User: The target is a HAD family phosphatase.

Target sequence: MAGEGRGFRLRKDRREPMAKAVLFDCDGVLLDSEYQYLDSVSRYLRTLGREAGIEELAYLVGTDIRRITEQLKKDYHLEGYGTEELIRGQRALFYKEFYGEGKLSPMEGLVAFLDRLRAAGIRMAVASSSPQEYVDYVLGQLKIGEYFEFALGRENVQRAKPAPDLYLEAMRRLKILPHEAVVIEDSQNGVAAGLASGAYVIAYKGSVVRQDTSGAHRTVFSFQEIGVEELKKDL

Starting binder: SRSERLLAMSDPEILVDMTIEELEELLEEVEEAYEEEEDPKLRKQLKEFITHLKFIIIDMKFDEEGKGGMKSWIKEK

In silico complex, binder last:
């Protein structure tokens, strides 16, 4: 094969495979929903006269609201409040801040990246461990639904991440092979799912709450770091 | 109007005190009002309310089942 661009980019033993699709996780990739959740908890605590920063609250991610509330009672001296009262207050504030017109924003640089993928003819889908209705809501509120051929919520597969099922189902619907797919993930379980599916996995670390994604093929902190031509070459 | 009466229920502080069954009944009423409402502004508000109710119902069902509730979309549990 001749050098780099001698007309072989489309016809021969060039970098194989070329990426045909990018498969996106939702939370922590399309929007910083964990940050928004922690911000709502921080603001709720402030209504009770307590100050807590986002980093201080990061340990709450991944647990249920009852356990969170019991821990908050201890850490912020809220034993004088009823547990159910605190749960209701947290829910009310979170629902007010998360649901409704104008409440969600896409991750910085995401829309420009989706535009570049679309212009290059790269297909796109979402695969999320969250409920289907939540994923559909997010895509609608971010006004990015038109970029994706479909979005898979948790109900579409038997096993959640770290099992590869969601990414394999996305590949099946797109009729592509694993080596033709790039997965973009921000979580330990999601990276594991992408790797188990056989896709090329990019760990996105642009969200505030970060996880151990050291097993990914590549790590980026901004979508601007992902060149479309580089994607095709790296597969 | 029916639409305005229902939209007054959209305050999260009201909604969090409702049972799942009461929320499902409210959702049905809001869906009916949406189908009949002709004012574009009210239709938009009703549509947002429908979406909001669906998420609250799902969130509360997940929490009741021990599936994480309000954080069901968070990847580490």
């Amino acid at each position: 094969m001749a050098g780099e661009g001698r007309g072989f980019r489309l016809r021969k033993d060039r970098r194989e495979p070329m990426a045909k699709a990018v498969l996106f996780d939702c939370d922590g990739v399309l929007l910083d929903s964990e940050y928004q959740y922690l911000d709502s908890v921080s603001r709720y605590l402030r209504t009770l006269g307590r100050e807590a920063g986002i980093e201080e609250l990061a340990y709450l991610v991944g647990t249920d609201i009852r356990r969170i509330t019991e821990q908050l009672k201890k850490d912020y001296h809220l034993e004088g409040y009823g547990t159910e009262e605190l749960i209701r207050g947290q829910r009310a504030l979170f629902y007010k801040e998360f649901y409704g017109e104008g409440k969600l924003s896409p991750m910085e640089g995401l829309v420009a990246f989706l535009d570049r993928l679309r212009a290059a003819g790269i297909r796109m889908a979402v695969a999320s461990s969250s409920p289907q209705e939540y994923v559909d809501y997010v895509l609608g509120q971010l006004k990015i639904g038109e970029y994706f051929e479909f979005a898979l919520g948790r109900e579409n597969v038997q096993r959640a991440k770290p099992a590869p099922d969601l990414y394999l189902e996305a590949m099946r619907r797109l009729k592509i092979l694993p080596h033709e797919a790039v997965v973009i993930e921000d979580s330990q379980n999601g990276v594991a799912a992408g790797l188990a599916s056989g896709a090329y996995v990019i760990a996105y670390k642009g969200s505030v709450v970060r996880q151990d994604t050291s097993g990914a093929h590549r790590t980026v902190f901004s979508f601007q770091e992902i060149g479309v031509e580089e994607l095709k070459k790296d597969l | 109007s029916r639409s305005e009466r229902l939209l007054a229920m959209s305050d999260p502080e009201i909604l969090v005190d409702m049972t799942i069954e009461e929320l499902e009944e409210l959702l049905e009423e809001v869906e009916e009002a949406y189908e009949e409402e002709e004012d574009p502004k009210l239709r938009k508000q009703l549509k947002e309310f429908i979406t909001h109710l669906k998420f609250i119902i799902i969130d509360m069902k997940f929490d009741e089942e021990g599936k994480g509730g309000m954080k069901s979309w968070i990847k580490e549990k």

Expert: All structures and shifts in binding described here are computed predictions rather than experimental observations.

User: What does K77H do to the binder?

Expert: It ranks about level with the starting design, which remains the baseline. In the binder's terminal loop, K77 only grazes target G62. The histidine variant forms a backbone hydrogen bond to target N189, with no evident benefit.

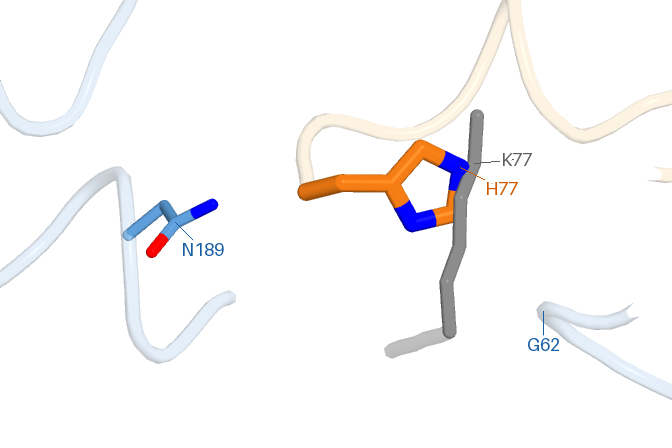
K77H near target G62 and N189, with the old binder overlaid on the new pose, the old side chain gray, the new one orange and target residues blue. Only one of the repeated predictions is pictured each time, with dashes for its possible hydrogen bonds; the text counts only contacts that most of the models share.

User: What about I58V, in helix 4?

Expert: Predicted stability is essentially unchanged, so I58 stays. Isoleucine lies against target P131 and E133, while the shorter valine reaches only P131. The contact with E133 appears to matter little.

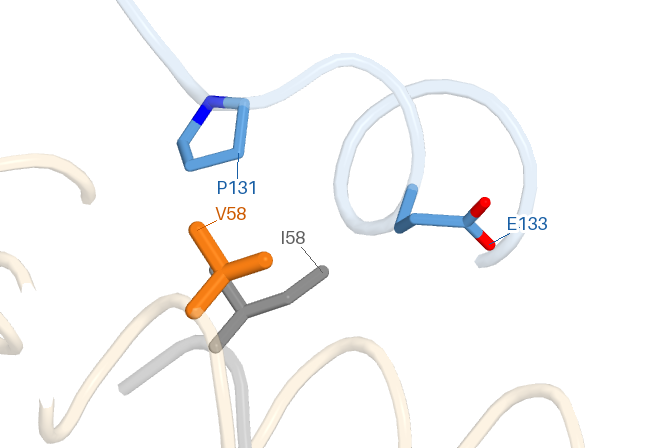
I58V beside target P131 and E133.

User: And I56S, in the same helix?

Expert: It ranks alongside the baseline and is not kept. Serine, though small and polar, still meets target Y95. Elsewhere, binder H52 gains a hydrogen bond to the backbone of target Y99, and binder V16 trades target R91, A92 and Y95 for R88. These shifts may offset one another.

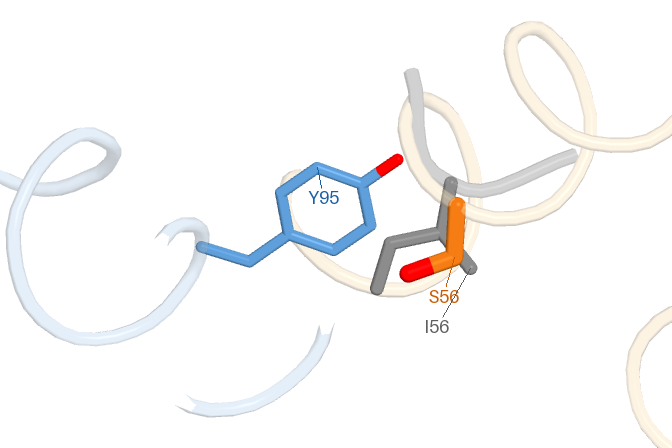
I56S next to target Y95.

User: How does D59L fare?

Expert: It is predicted to destabilize the complex, and D59 is retained. This helix 4 aspartate rests against target Y95 and hydrogen-bonds to it. A leucine side chain cannot make that bond, which may explain the loss, but the variant has no reliably modelled placement against which to check the idea.

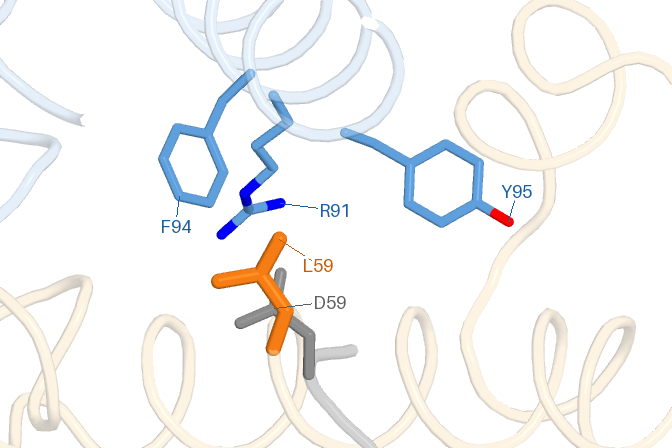
D59L with target R91, F94 and Y95.

User: What happens with K75H, in helix 5?

Expert: The ranking hardly moves, and the baseline stands. K75 forms salt bridges with target D25 and D186 and a hydrogen bond to the backbone of D27. Histidine, shorter and mostly uncharged, sits against target E34, V61 and G62 instead. The binder also shifts, and its D59 gains a salt bridge to target R91, possibly compensating.

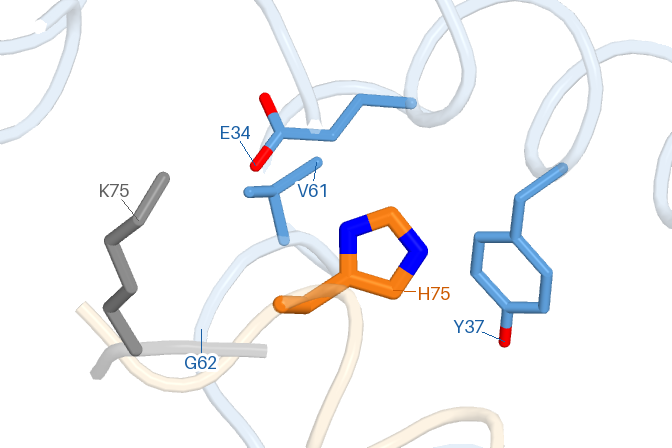
K75H near target E34, Y37, V61 and G62, with the old binder overlaid on the new pose.

User: What does W73L do?

Expert: It is predicted to be neutral and is not adopted. From helix 5, leucine touches target F94 and Y134 just as tryptophan does, suggesting that a smaller hydrophobic group can serve these aromatic rings.

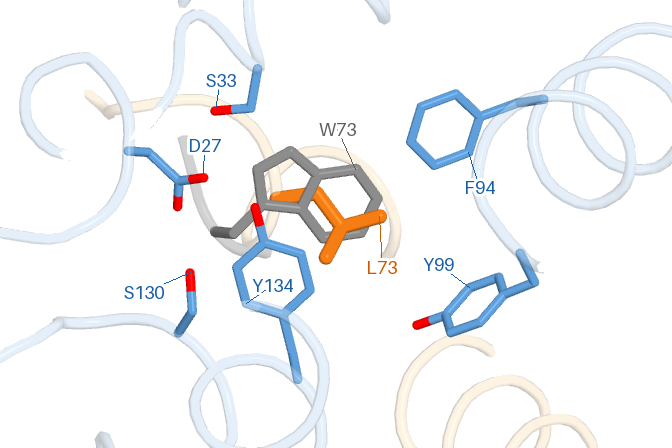
W73L among target F94, Y99, S130 and Y134.

User: And W73F?

Expert: This variant ties with the baseline too, so W73 remains. F73 keeps target Y134, exchanges F94 for P131 and makes a backbone hydrogen bond to S130. Binder I74 meanwhile loses target V61. The position seems to accept several hydrophobic shapes.

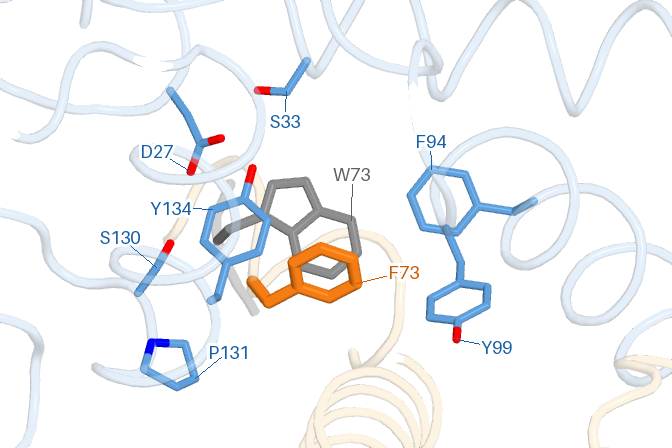
W73F among target F94, S130, P131 and Y134.

User: Back in helix 4, what about F55L?

Expert: It is predicted to stabilize the complex greatly and becomes the baseline. Phenylalanine contacts target Y99 and Y134. Leucine keeps both and adds E133 and Y137, so its compact, branched side chain probably fits among these tyrosines better than a rigid ring. Elsewhere, binder M60 gains target R91, while binder W73 and I74 lose target F94 and V61, respectively.

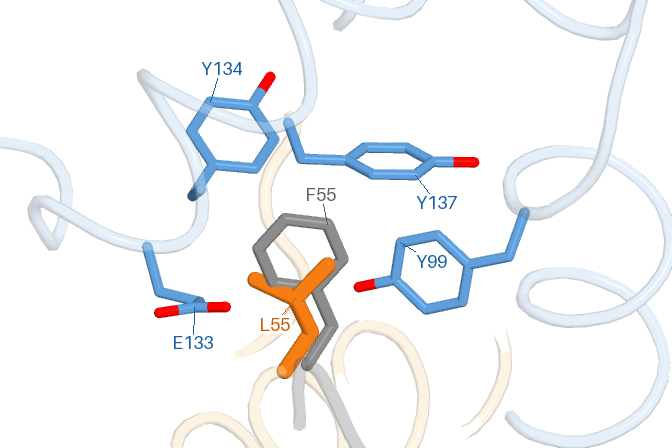
F55L with target Y99, E133, Y134 and Y137.

User: How does L55W compare?

Expert: It ranks far lower, and L55 carries forward. Tryptophan holds target Y99 and Y134 and reaches F94 and F98, but gives up E133 and Y137. Binder M60 also loses target R91. Both aromatic residues tried here miss contacts that leucine makes, which suggests that fit counts for more than hydrophobic bulk.

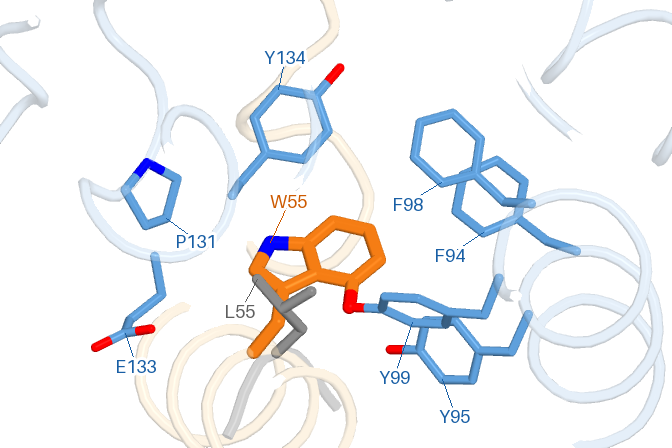
L55W with target F94, F98, Y99, E133 and Y134.

User: What is the effect of M60I?

Expert: No real difference is predicted, so the binder keeps M60. This helix 4 methionine leans on target R91, whereas isoleucine only brushes R91 and Y95. Close packing here looks dispensable.

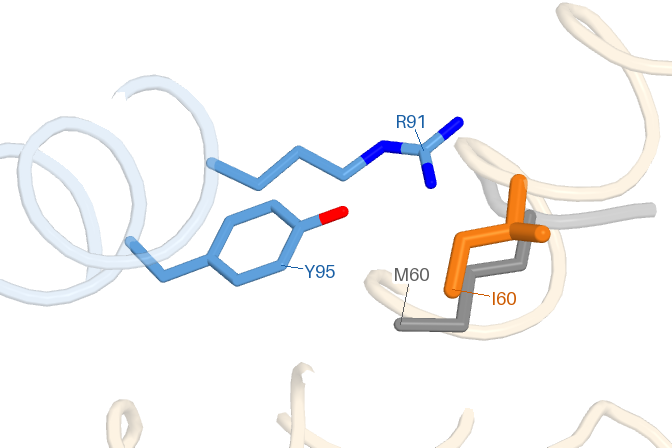
M60I beside target R91 and Y95.

User: What does K75H do now that L55 is present?

Expert: Again it ranks about the same and is left out. Lysine's salt bridges to target D25 and D186 and its bond to D27 give way to a hydrogen bond with E34 and packing against E34, V61 and G62. The two arrangements appear comparable in value.

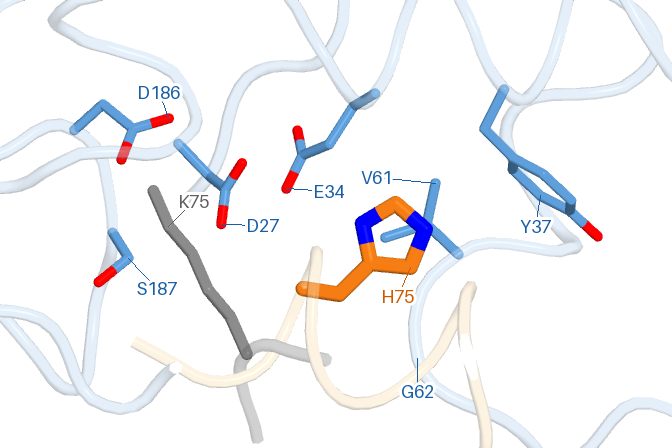
K75H among target D27, E34, V61, G62 and D186.

User: And F62D, in the binder's helix 4?

Expert: This change is predicted to stabilize the complex, and it joins F55L in the baseline. Phenylalanine makes only glancing contact with target P131, while aspartate forms a salt bridge with target R154. The gain plausibly comes from replacing an underused hydrophobic ring with a charge that complements the nearby arginine.

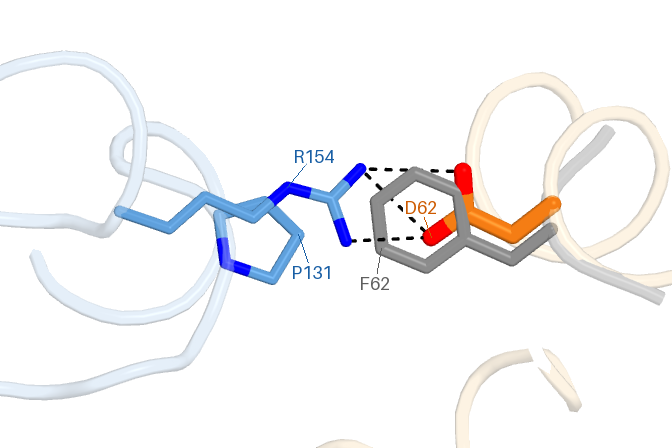
F62D with target P131 and R154.

User: How about K54N?

Expert: The variant ranks even with the baseline, which keeps K54. Either helix 4 side chain lies against target E133, so the positive charge seems unnecessary. New contacts elsewhere, including a hydrogen bond from binder E76 to target S129, bring no net advantage.

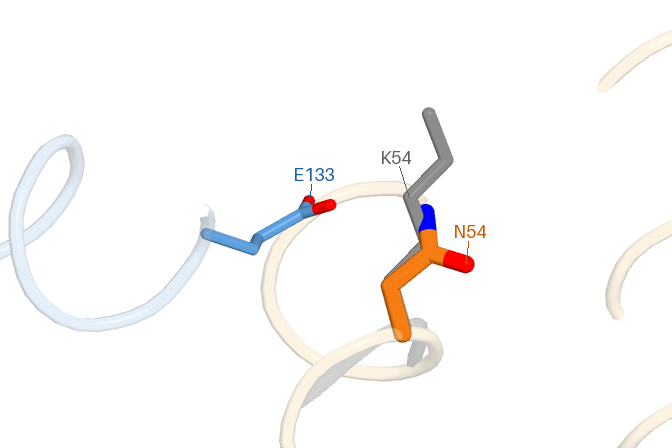
K54N next to target E133.

User: What happens with D17G/K75L?

Expert: The pair ranks higher, and both changes enter the baseline. In helix 2, glycine gives up the salt bridge from binder D17 to target R88. In helix 5, K75 touches only target V61 in the preceding baseline, whereas leucine packs against E34, Y37 and V61 and makes a backbone hydrogen bond to Q211. Binder I74 also gains target F94. Fuller packing by helix 5 may outweigh the lost salt bridge, but neither change is tested alone, so neither can take the credit.

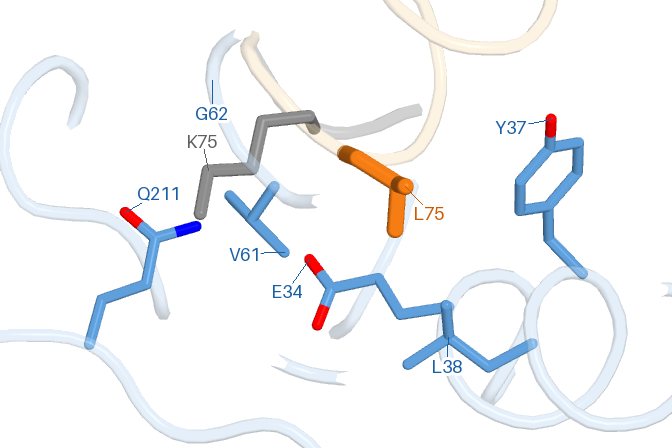
K75L among target E34, Y37, V61 and Q211.

User: What does K71W do?

Expert: It leaves predicted stability about where it is, and K71 stays. This helix 5 lysine contacts target Y37, T63, D64 and I68 and hydrogen-bonds to the backbones of target L60 and T63. Tryptophan settles against target Y37, V41, I65 and I68 as neighbouring hydrogen bonds rearrange. Added hydrophobic contact seems to balance the lost polar bonds.

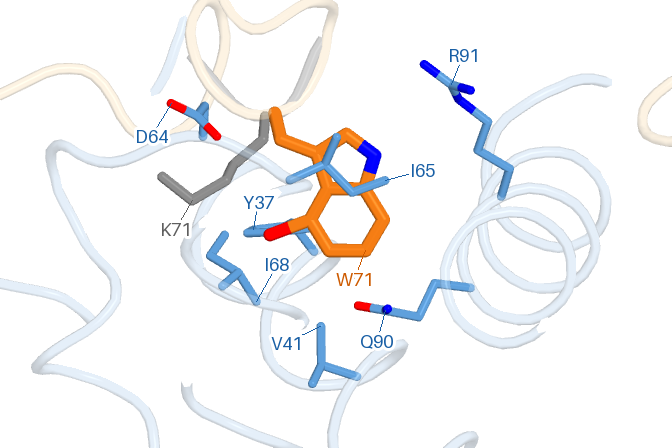
K71W among target Y37, V41, D64, I65 and I68.

User: Which design ranks highest overall?

Expert: The D17G/F55L/F62D/K75L variant, which ranks far above the start and has a confidently predicted interface.

Its sequence: SRSERLLAMSDPEILVGMTIEELEELLEEVEEAYEEEEDPKLRKQLKEFITHLKLIIIDMKDDEEGKGGMKSWILEK

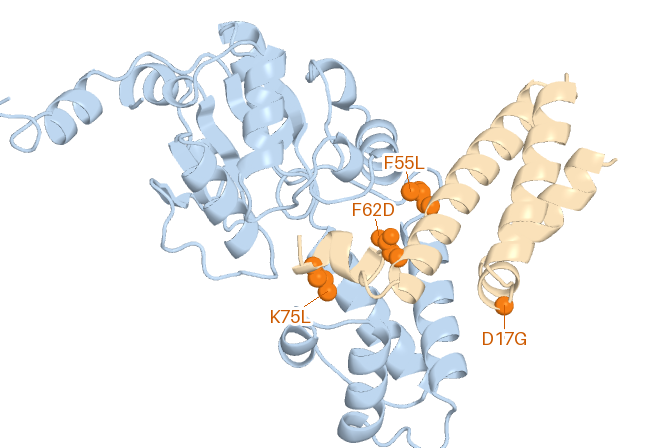
The whole final complex, with the target pale blue, the binder pale orange and side chains that differ from the start as orange spheres.

User: What does this target want from a binder?

Expert: The predictions favor an interface carried mainly by binder helices 4 and 5, with P12 and V16 of helix 2 resting around target A92 and Y95. The clearest preference is for leucine at binder position 55, among target Y99, Y134 and Y137. Aspartate is favored at binder position 62, facing target R154, and at 59, which bonds to target Y95 and, along with binder D63, pairs with target R91.

In helix 5, binder M70, W73 and I74 supply hydrophobic contact around target F94 and Y134. Leucine at binder position 75, against target Y37 and V61, is favored together with glycine at 17. In that design, binder K77 pairs with the acidic target residues D25, E34 and D186, so its earlier tolerance of histidine may no longer hold.

Binder positions 54, 56, 58, 60, 71 and 73 accept the changes tried without gaining from them. What the predictions argue against is a bulky aromatic residue at 55, leucine at 59, or phenylalanine at 62 where an acidic side chain can meet the target's arginine.